Engineer: An arginine with acidic neighbours sits on a strand of our target, the sulfur carrier protein ThiS from Anaerovibrio. The binder is an antibody Fv.

Target: MEGCAVIINGVQEAAEGKSVAQVLQEKGIDLSNVAVERNGEIVPKRQYDSVILTAEDRLEIVSFVGGG

Starting binder: VH: EVQLVESGGGLVQPGGSLRLSCAASGFTLSNFKMNWVRQAPGKGLEWVGQIGYEVLGGTTHYAESVKGRFTISRDDSKNSLYLQMNSLKTEDTAVYYCARLFGSGPGSGYWGQGTTVTVSS VL: DIVMTQTPLSLSVTPGQPASISCKSSQSVKDKYGYTVLNWVLQKPGQSPQRLIYEVSKRDSGVPDRFSGSGSGTDFTLKISRVEAEDVGVYYCMQLGDISTFGQGTKLEIK

This is the structural model for those sequences.
């Protein structure tokens, strides 16, 4: 939906109604090497498909580099 | 219902050690940064330290007044937070609170009831 | 460390009258994305602290609309439009970050 913004790593994006998993996939981010914080709370990986973003949600995506 | 319950406070001599525990219930501790805050008798609130998410390495930060003497740890499998206090001083006498300080949205911030630490000879 | 300075440190207010508490920070209280992480906390007599306002101006659950927060940069204000007896206690501003700090507290009393 146009004009409904989610804030991802400080940048407004049109992501309302998408799951966390959809946002990561659209950004080409490897789900196995990431942590996602939403509104001051970690989103567990098992919930990436079920957590649906709403307007003014604040998402911080942290990617890990190297061996895990 | 969200609850944070501190325990382990007591009387200790200067130079001694004490370990405080905080049992969390009603939420998954591993999803949150956690803090210790203290309040000396008749004084204001003083932030003691923070431990970050285990998934991001569990990074700790401390107030200068306790750095090198206090260590925060977490055991997310037990939904518990700990404060190890070493080389205690009389100025460490306070009520110690564990707290979930971060959180966007109504009803996302919580404080425990506190546990009292008295450091005196 | 960011120093948070509250004024006044004590207020005595007639019931029904407004109250205003200032909180000034020694530097900007923004996170790395530019969000202001400034909260107001109330400790009523004999109780644990409780959050009143988060993110400068957002009221926490159960907080009456007579409480309002405002400010930006380094200057922040908590206002109570009509003080009631249940509002007595000590009010703290705090900034949150990797290192968090509290103001000195403002004691509100009813006269």
């Amino acid at each position: 939906m146009e004009g409904c913004a989610v804030i991802i790593n400080g940048v407004q994006e049109a992501a309302e109604g998408k799951s966390v998993a959809q946002v990561l996939q659209e950004k080409g981010i490897d789900l196995s090497n990431v942590a996602v914080e939403r509104n001051g709370e970690i989103v567990p990986k098992r919930q990436y498909d079920s957590v649906i973003l709403t307007a003014e949600d604040r998402l911080e995506i942290v990617s890990f580099v190297g061996g895990g | 219902e969200v609850q944070l319950v501190e325990s382990g406070g007591g009387l200790v001599q200067p130079g001694g050690s004490l370990r405080l525990s905080c049992a969390a219930s009603g939420f998954t501790l591993s999803n949150f940064k956690m803090n210790w805050v203290r309040q000396a008798p008749g004084k204001g609130l003083e932030w003691v330290g923070q431990i970050g998410y285990e998934v991001l390495g569990g990074t700790t930060h401390y107030a200068e007044s306790v750095k090198g003497r206090f260590t925060i740890s977490r055991d997310d499998s037990k939904n518990s937070l700990y404060l190890q206090m070493n080389s205690l001083k009389t100025e460490d006498t306070a009520v110690y609170y564990c707290a979930r300080l971060f959180g966007s949205g109504p009803g996302s911030g919580y404080w425990g009831q506190g546990t009292t630490v008295t450091v005196s000879s | 460390d960011i120093v948070m300075t509250q004024t006044p440190l004590s207020l005595s207010v007639t019931p029904g009258q407004p109250a205003s508490i200032s909180c000034k920070s020694s530097q900007s209280v923004k996170d790395k994305y530019g969000y202001t992480v400034l909260n107001w906390v109330l400790q009523k007599p004999g109780q644990s602290p409780q959050r009143l306002i988060y993110e400068v101006s957002k009221r926490d659950s159960g907080v009456p609309d007579r409480f309002s927060g405002s400010g930006s940069g380094t200057d922040f204000t908590l206002k109570i439009s009509r003080v009631e007896a249940e509002d007595v206690g000590v009010y703290y501003c705090m900034q949150l970050g990797d290192i968090s700090t509290f103001g000195q507290g403002t004691k509100l009393e009813i006269k």

Analyst: That arginine is Arg58. Binder residues carry HC or LC, for heavy or light chain, and are numbered sequentially along each; unprefixed residues are the target's. All structures and binding outcomes here are computed, not measured.

Engineer: True or false: HC F32K boosts affinity.

Analyst: False; predicted affinity falls sharply. In CDR-H1, HC Phe32 rests against Glu41. Lysine might seem a natural partner for that acid, but the mutant has no reliable modelled pose, suggesting the ring's packing matters more.

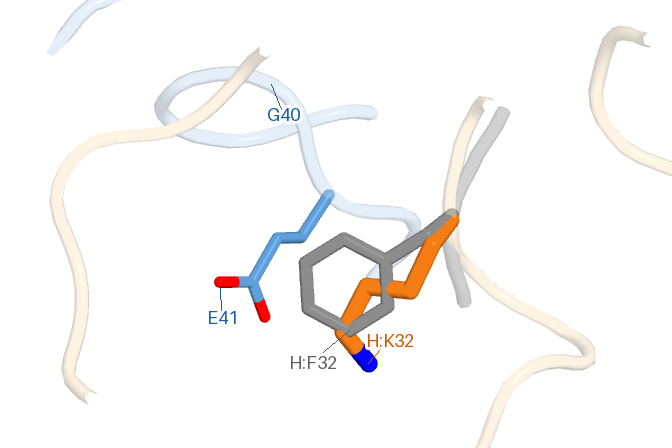
HC F32K near Gly40 and Glu41, with the old side chain gray, the new one orange and target residues blue. In every panel, a dashed line is a polar contact in that particular model; the text goes by what most predictions agree on, which may be fewer bonds.

Engineer: Suppose we swap in LC Y35R. Is that an upgrade?

Analyst: No, a predicted downgrade. In CDR-L1, LC Tyr35 lies against Ile7 and Arg58. Arginine gains a salt bridge to Glu60, but leaving Ile7 and bringing positive charge beside Arg58 probably outweigh it.

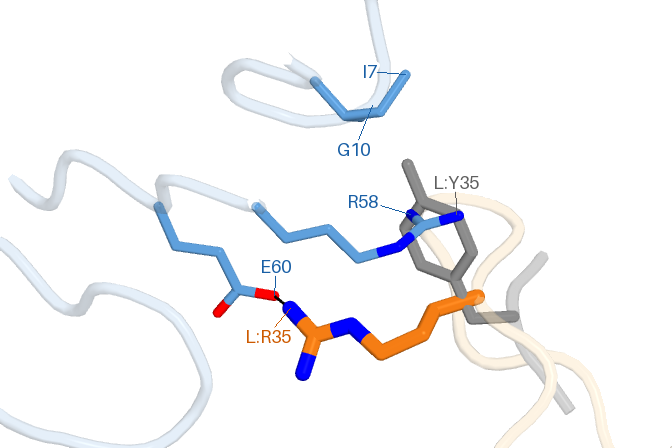
LC Y35R with Ile7, Gly10, Arg58 and Glu60.

Engineer: Does HC G103Q cost us anything?

Analyst: No, it gains predicted binding and becomes the current lead. This CDR-H3 glycine grazes Asn39, and glutamine only brushes Asn39 and Gly40. Elsewhere, LC Tyr35 gains a hydrogen bond to Gly10's backbone, while HC Ser104 loses its backbone bond to Asn39. These contacts don't clearly explain the gain.

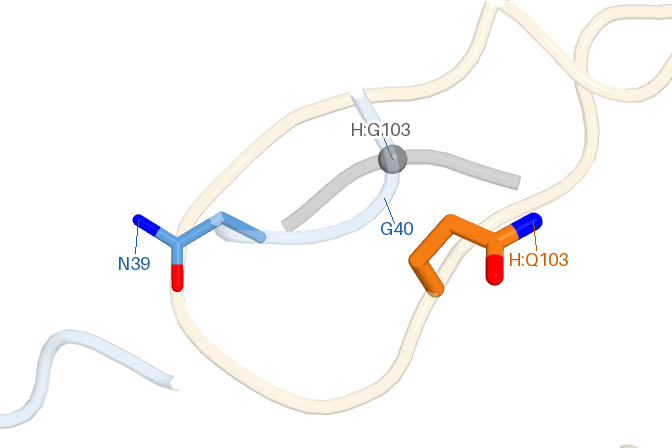
HC G103Q with Asn39 and Gly40.

Engineer: Is HC P106G + LC Y33F an upgrade or a downgrade?

Analyst: A large predicted downgrade. Glycine gives up proline's contact with Asn39 and may loosen CDR-H3. Phenylalanine keeps Asn9 and Gly10 and reaches Ile7 and Arg58, but lacks the hydroxyl that bonds to Glu60. Either mutation could be responsible.

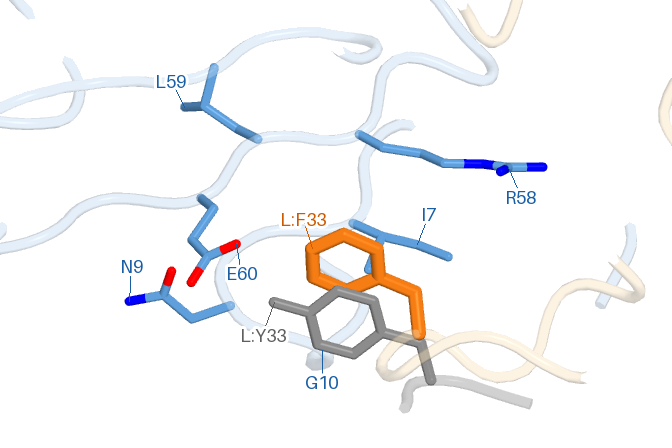
LC Y33F with Asn9, Gly10, Arg58 and Glu60, the old binder laid onto the new pose.

Engineer: How would HC N31R + HC F32Y + HC L101Y + LC Y33F change the interaction?

Analyst: It would weaken it greatly, by prediction. In the current lead, HC Asn31 pairs backbones with Ile42, HC Phe32 meets Glu41 and LC Tyr33 bonds to Glu60, while HC Leu101 has no lasting contact. No dependable pose emerges to show which change hurts.

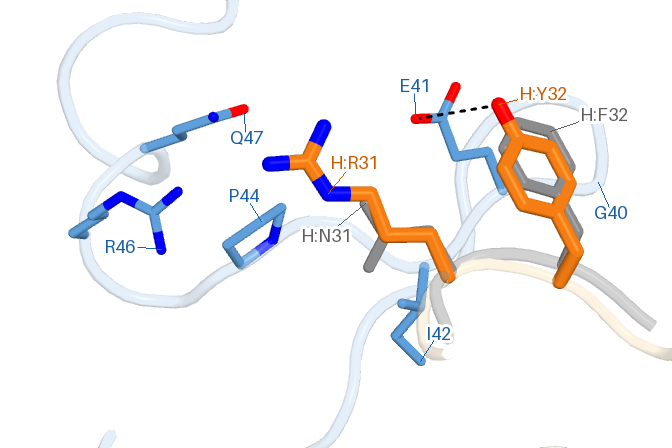
HC N31R + HC F32Y with Glu41, Ile42, Pro44 and Arg46.

Engineer: With HC Y53R + LC K32T, does the binder become less sticky?

Analyst: Yes, far less sticky in the prediction. In CDR-H2, HC Tyr53 covers Ile42 and hydrogen-bonds to Glu37 and Gly40's backbone, while LC Lys32 forms a salt bridge with Glu60. Removing the ring and that charge may undermine both patches, though the mutant cannot be placed with confidence.

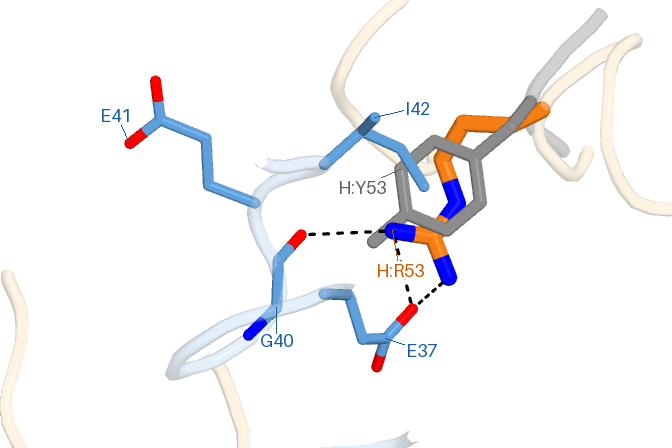
HC Y53R with Glu37, Gly40 and Ile42.

Engineer: True or false: LC Y33M raises affinity.

Analyst: False; computed affinity goes down. Tyrosine lies across Asn9, Gly10 and Glu60, hydrogen-bonding to the last. Methionine retains only Gly10, and neighbouring LC Tyr35 loses its own hold on that glycine. A flat, polar ring seems to suit this spot better.

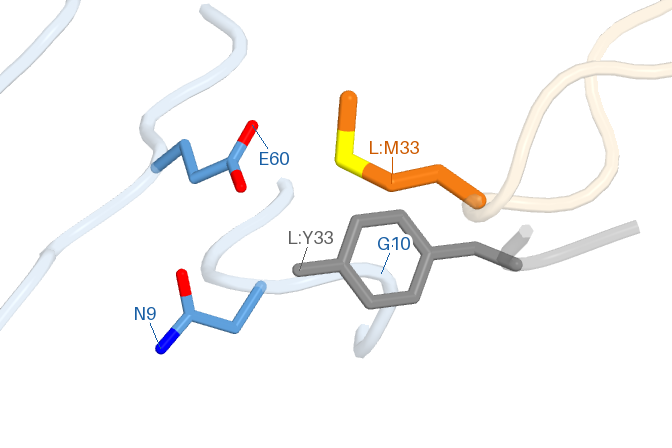
LC Y33M with Asn9, Gly10 and Glu60.

Engineer: Suppose we take HC N31R + HC L56I + HC P106G + LC K32I. An upgrade?

Analyst: No, a steep predicted downgrade. HC Arg31 adds a salt bridge to Glu41, but LC Ile32 forfeits the one to Glu60. HC Ile56 touches Ala35 instead of Val62 and Phe64, and HC Gly106 lets go of Asn39. Together, the losses plausibly swamp the gain.

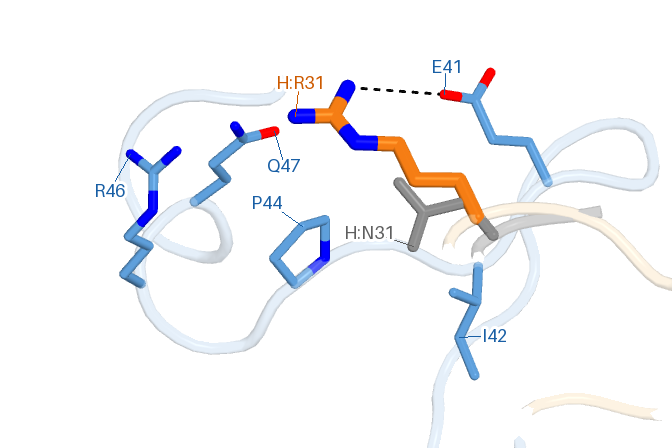
HC N31R with Glu41, Ile42, Pro44 and Arg46.

Engineer: Does HC F32K + HC V55I + HC S104L + LC K32Y cost us binding?

Analyst: Yes, much of the predicted binding is lost. The original residues meet Glu41, Ile42, Arg58 (faintly) and Glu60, respectively, and the new contacts are too uncertain to describe. HC F32K is a likely contributor, since it also hurts alone.

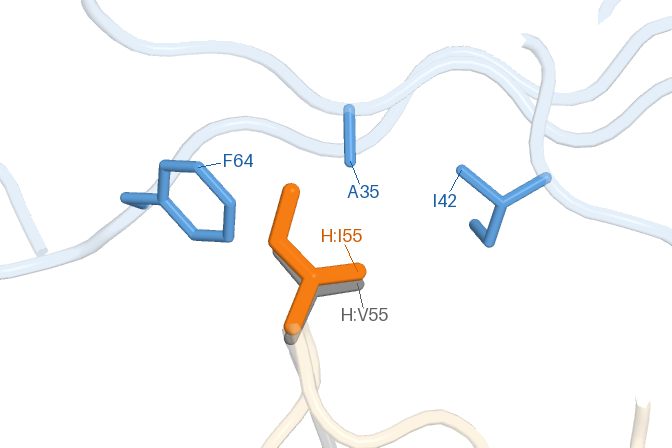
HC V55I with Ala35, Ile42 and Phe64.

Engineer: Upgrade or downgrade: HC S30D + HC G105S + LC Y33F + LC Y35R?

Analyst: A major downgrade, as modelled, with no trustworthy pose. HC Ser30 only skims Ile42 and HC Gly105 has no stable contact, whereas the two LC tyrosines bond to Glu60 and Gly10's backbone. Suspicion falls on replacing those, especially as LC Y35R is unfavorable by itself.

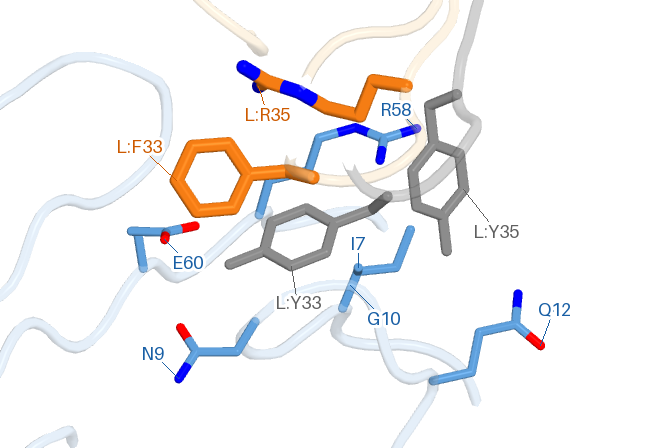
LC Y33F + LC Y35R with Ile7, Gly10, Arg58 and Glu60, the mutant laid onto the earlier design's pose.

Engineer: How would HC S104T change the interaction?

Analyst: It likely wouldn't; predicted binding is about level, so the current lead stays. Threonine's extra methyl turns a glancing touch on Arg58 into packing, with no evident benefit.

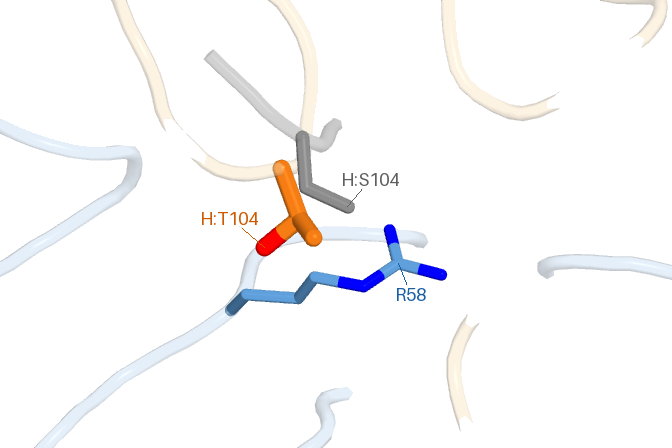
HC S104T with Arg58.

Engineer: Does HC N31R + HC F32Y + HC L56N + LC Y33F make the binder less sticky?

Analyst: Yes, it is expected to be much less sticky. Polar asparagine is probably a poor substitute for leucine against Val62 and Phe64, and the hydroxyl serving Glu60 disappears. The CDR-H1 residues facing Glu41 and Ile42 change too, and without a credible pose the cause stays open.

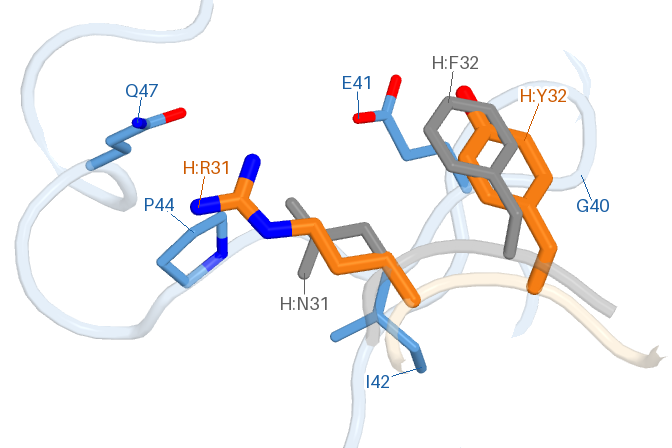
HC N31R + HC F32Y with Gly40, Glu41, Ile42 and Pro44.

Engineer: True or false: HC Y53H + HC P106R boosts affinity.

Analyst: True, predicted affinity goes up, and both join HC G103Q in the current lead. Histidine loses tyrosine's hydrogen bond to Glu37 but keeps the ring packing and the bond to Gly40's backbone. Arginine trades proline's Asn39 contact for a salt bridge with Asp57 and a hydrogen bond to Thr54, despite nearby Arg38. HC Leu56 also reaches Ile42. The new polar contacts may drive the gain, but neither mutation is isolated here.

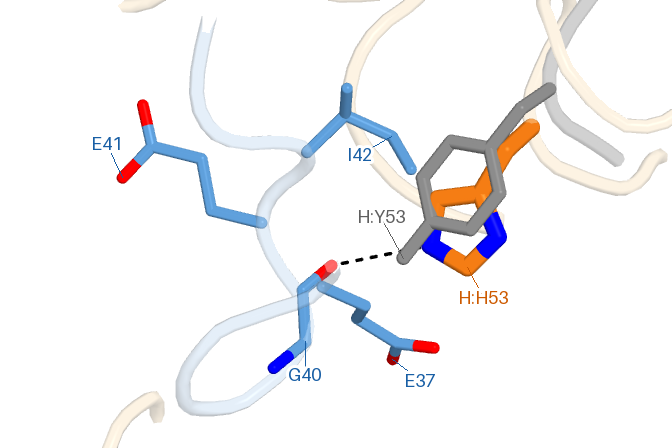
HC Y53H with Glu37, Gly40 and Ile42.

Engineer: Suppose we revert with HC H53Y + HC Q103G. Is that an upgrade?

Analyst: No, a computed downgrade, so histidine and glutamine stay. Tyrosine regains its bond to Glu37, but HC Leu56 slips off Ile42. Glycine brushes Asn39 and Gly40, where glutamine has no persistent contact, so any benefit from glutamine may come through loop shape.

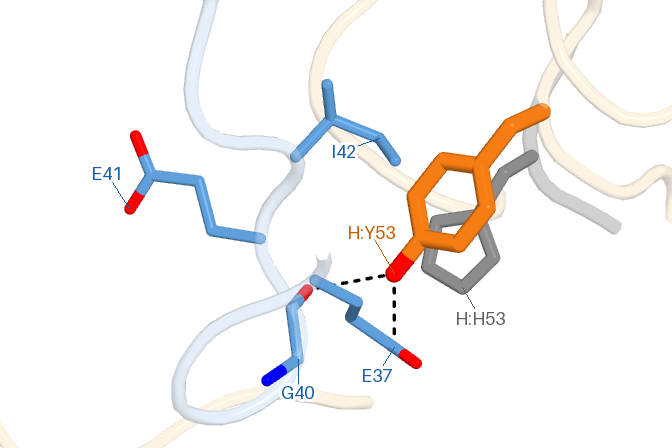
HC H53Y with Glu37, Gly40 and Ile42.

Engineer: Does HC F32K + HC V55F cost us anything?

Analyst: Yes, a great deal of predicted binding, and no convincing pose remains. Lysine again removes the ring lying on Gly40 and Glu41. Phenylalanine may crowd valine's place against Ala35 and Ile42, though the lysine alone could account for the loss.

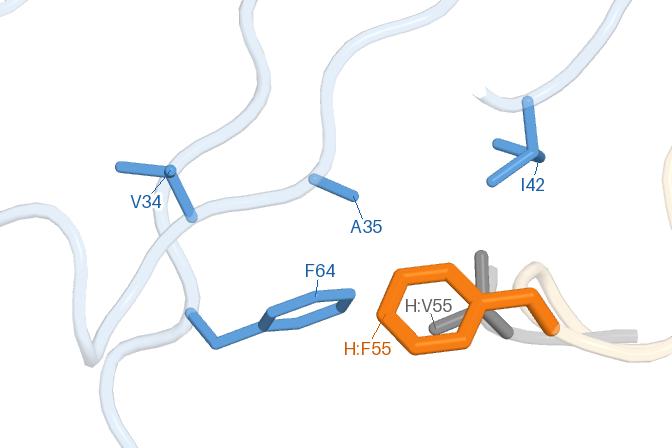
HC V55F with Val34, Ala35, Ile42 and Phe64.

Engineer: Is HC N31R + HC S104T + LC Y33H + LC Y35F an upgrade or a downgrade?

Analyst: A predicted upgrade, and all four enter the current lead. HC Arg31 keeps the backbone bond to Ile42 and adds a Glu41 salt bridge and Pro44 packing, although Arg46 is close. LC His33 preserves tyrosine's contacts, including the Glu60 bond, and adds a bond to Asn9's backbone. LC Phe35 stays on Ile7 and Gly10 but gives up Arg58 and the Gly10 hydrogen bond. HC Thr104 only grazes Arg58, which serine presses against. The added polar contacts may help, but no single mutation can take the credit.

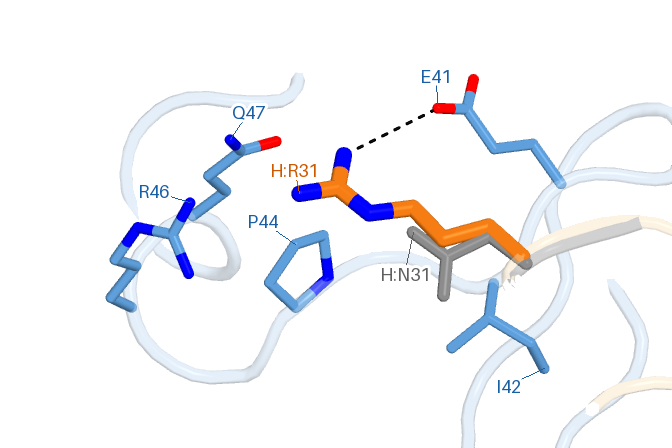
HC N31R with Glu41, Ile42, Pro44 and Arg46.

Engineer: Which design is best overall?

Analyst: That one, predicted to bind far better than the start, with a confidently modelled interface. It carries HC N31R + HC Y53H + HC G103Q + HC S104T + HC P106R + LC Y33H + LC Y35F.

Final binder: VH: EVQLVESGGGLVQPGGSLRLSCAASGFTLSRFKMNWVRQAPGKGLEWVGQIGHEVLGGTTHYAESVKGRFTISRDDSKNSLYLQMNSLKTEDTAVYYCARLFQTGRGSGYWGQGTTVTVSS VL: DIVMTQTPLSLSVTPGQPASISCKSSQSVKDKHGFTVLNWVLQKPGQSPQRLIYEVSKRDSGVPDRFSGSGSGTDFTLKISRVEAEDVGVYYCMQLGDISTFGQGTKLEIK

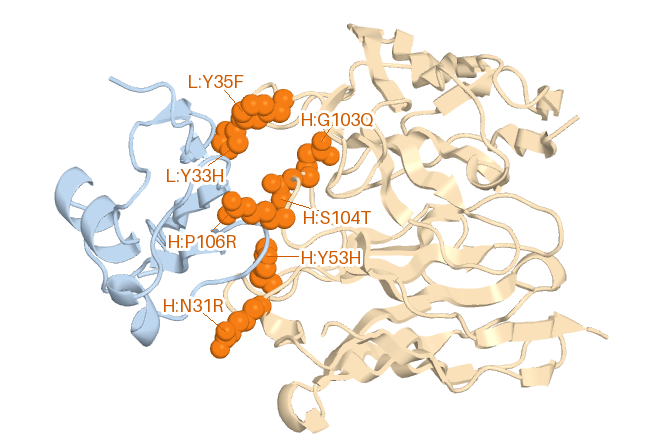
The whole final complex, target pale blue and binder pale orange, with side chains that differ from the start as orange spheres.

Engineer: What does this target want from a binder?

Analyst: The predictions favor surrounding the Gly40 to Ile42 loop. That means rings at HC 32 and HC 102, a hydrogen-bonding ring at HC 53, and aliphatic residues at HC 55 and HC 56, with leucine extending to Val62 and Phe64. Around Gly10, they favor a ring at LC 33 that can bond to Glu60, and an aromatic at LC 35 against Ile7. Glutamine at HC 103 helps despite little contact.

Salt bridges complete the modelled interface: HC Arg31 with Glu41, HC Arg106 with Asp57, and LC Glu55 with Arg58. Yet the predictions argue against sacrificing a packed ring for charge or flexibility, as in HC F32K, LC Y35R and LC Y33M. LC Y33F, HC P106G and replacements of LC Lys32 also deserve caution, since they appear only in mutants with large predicted losses, though never alone.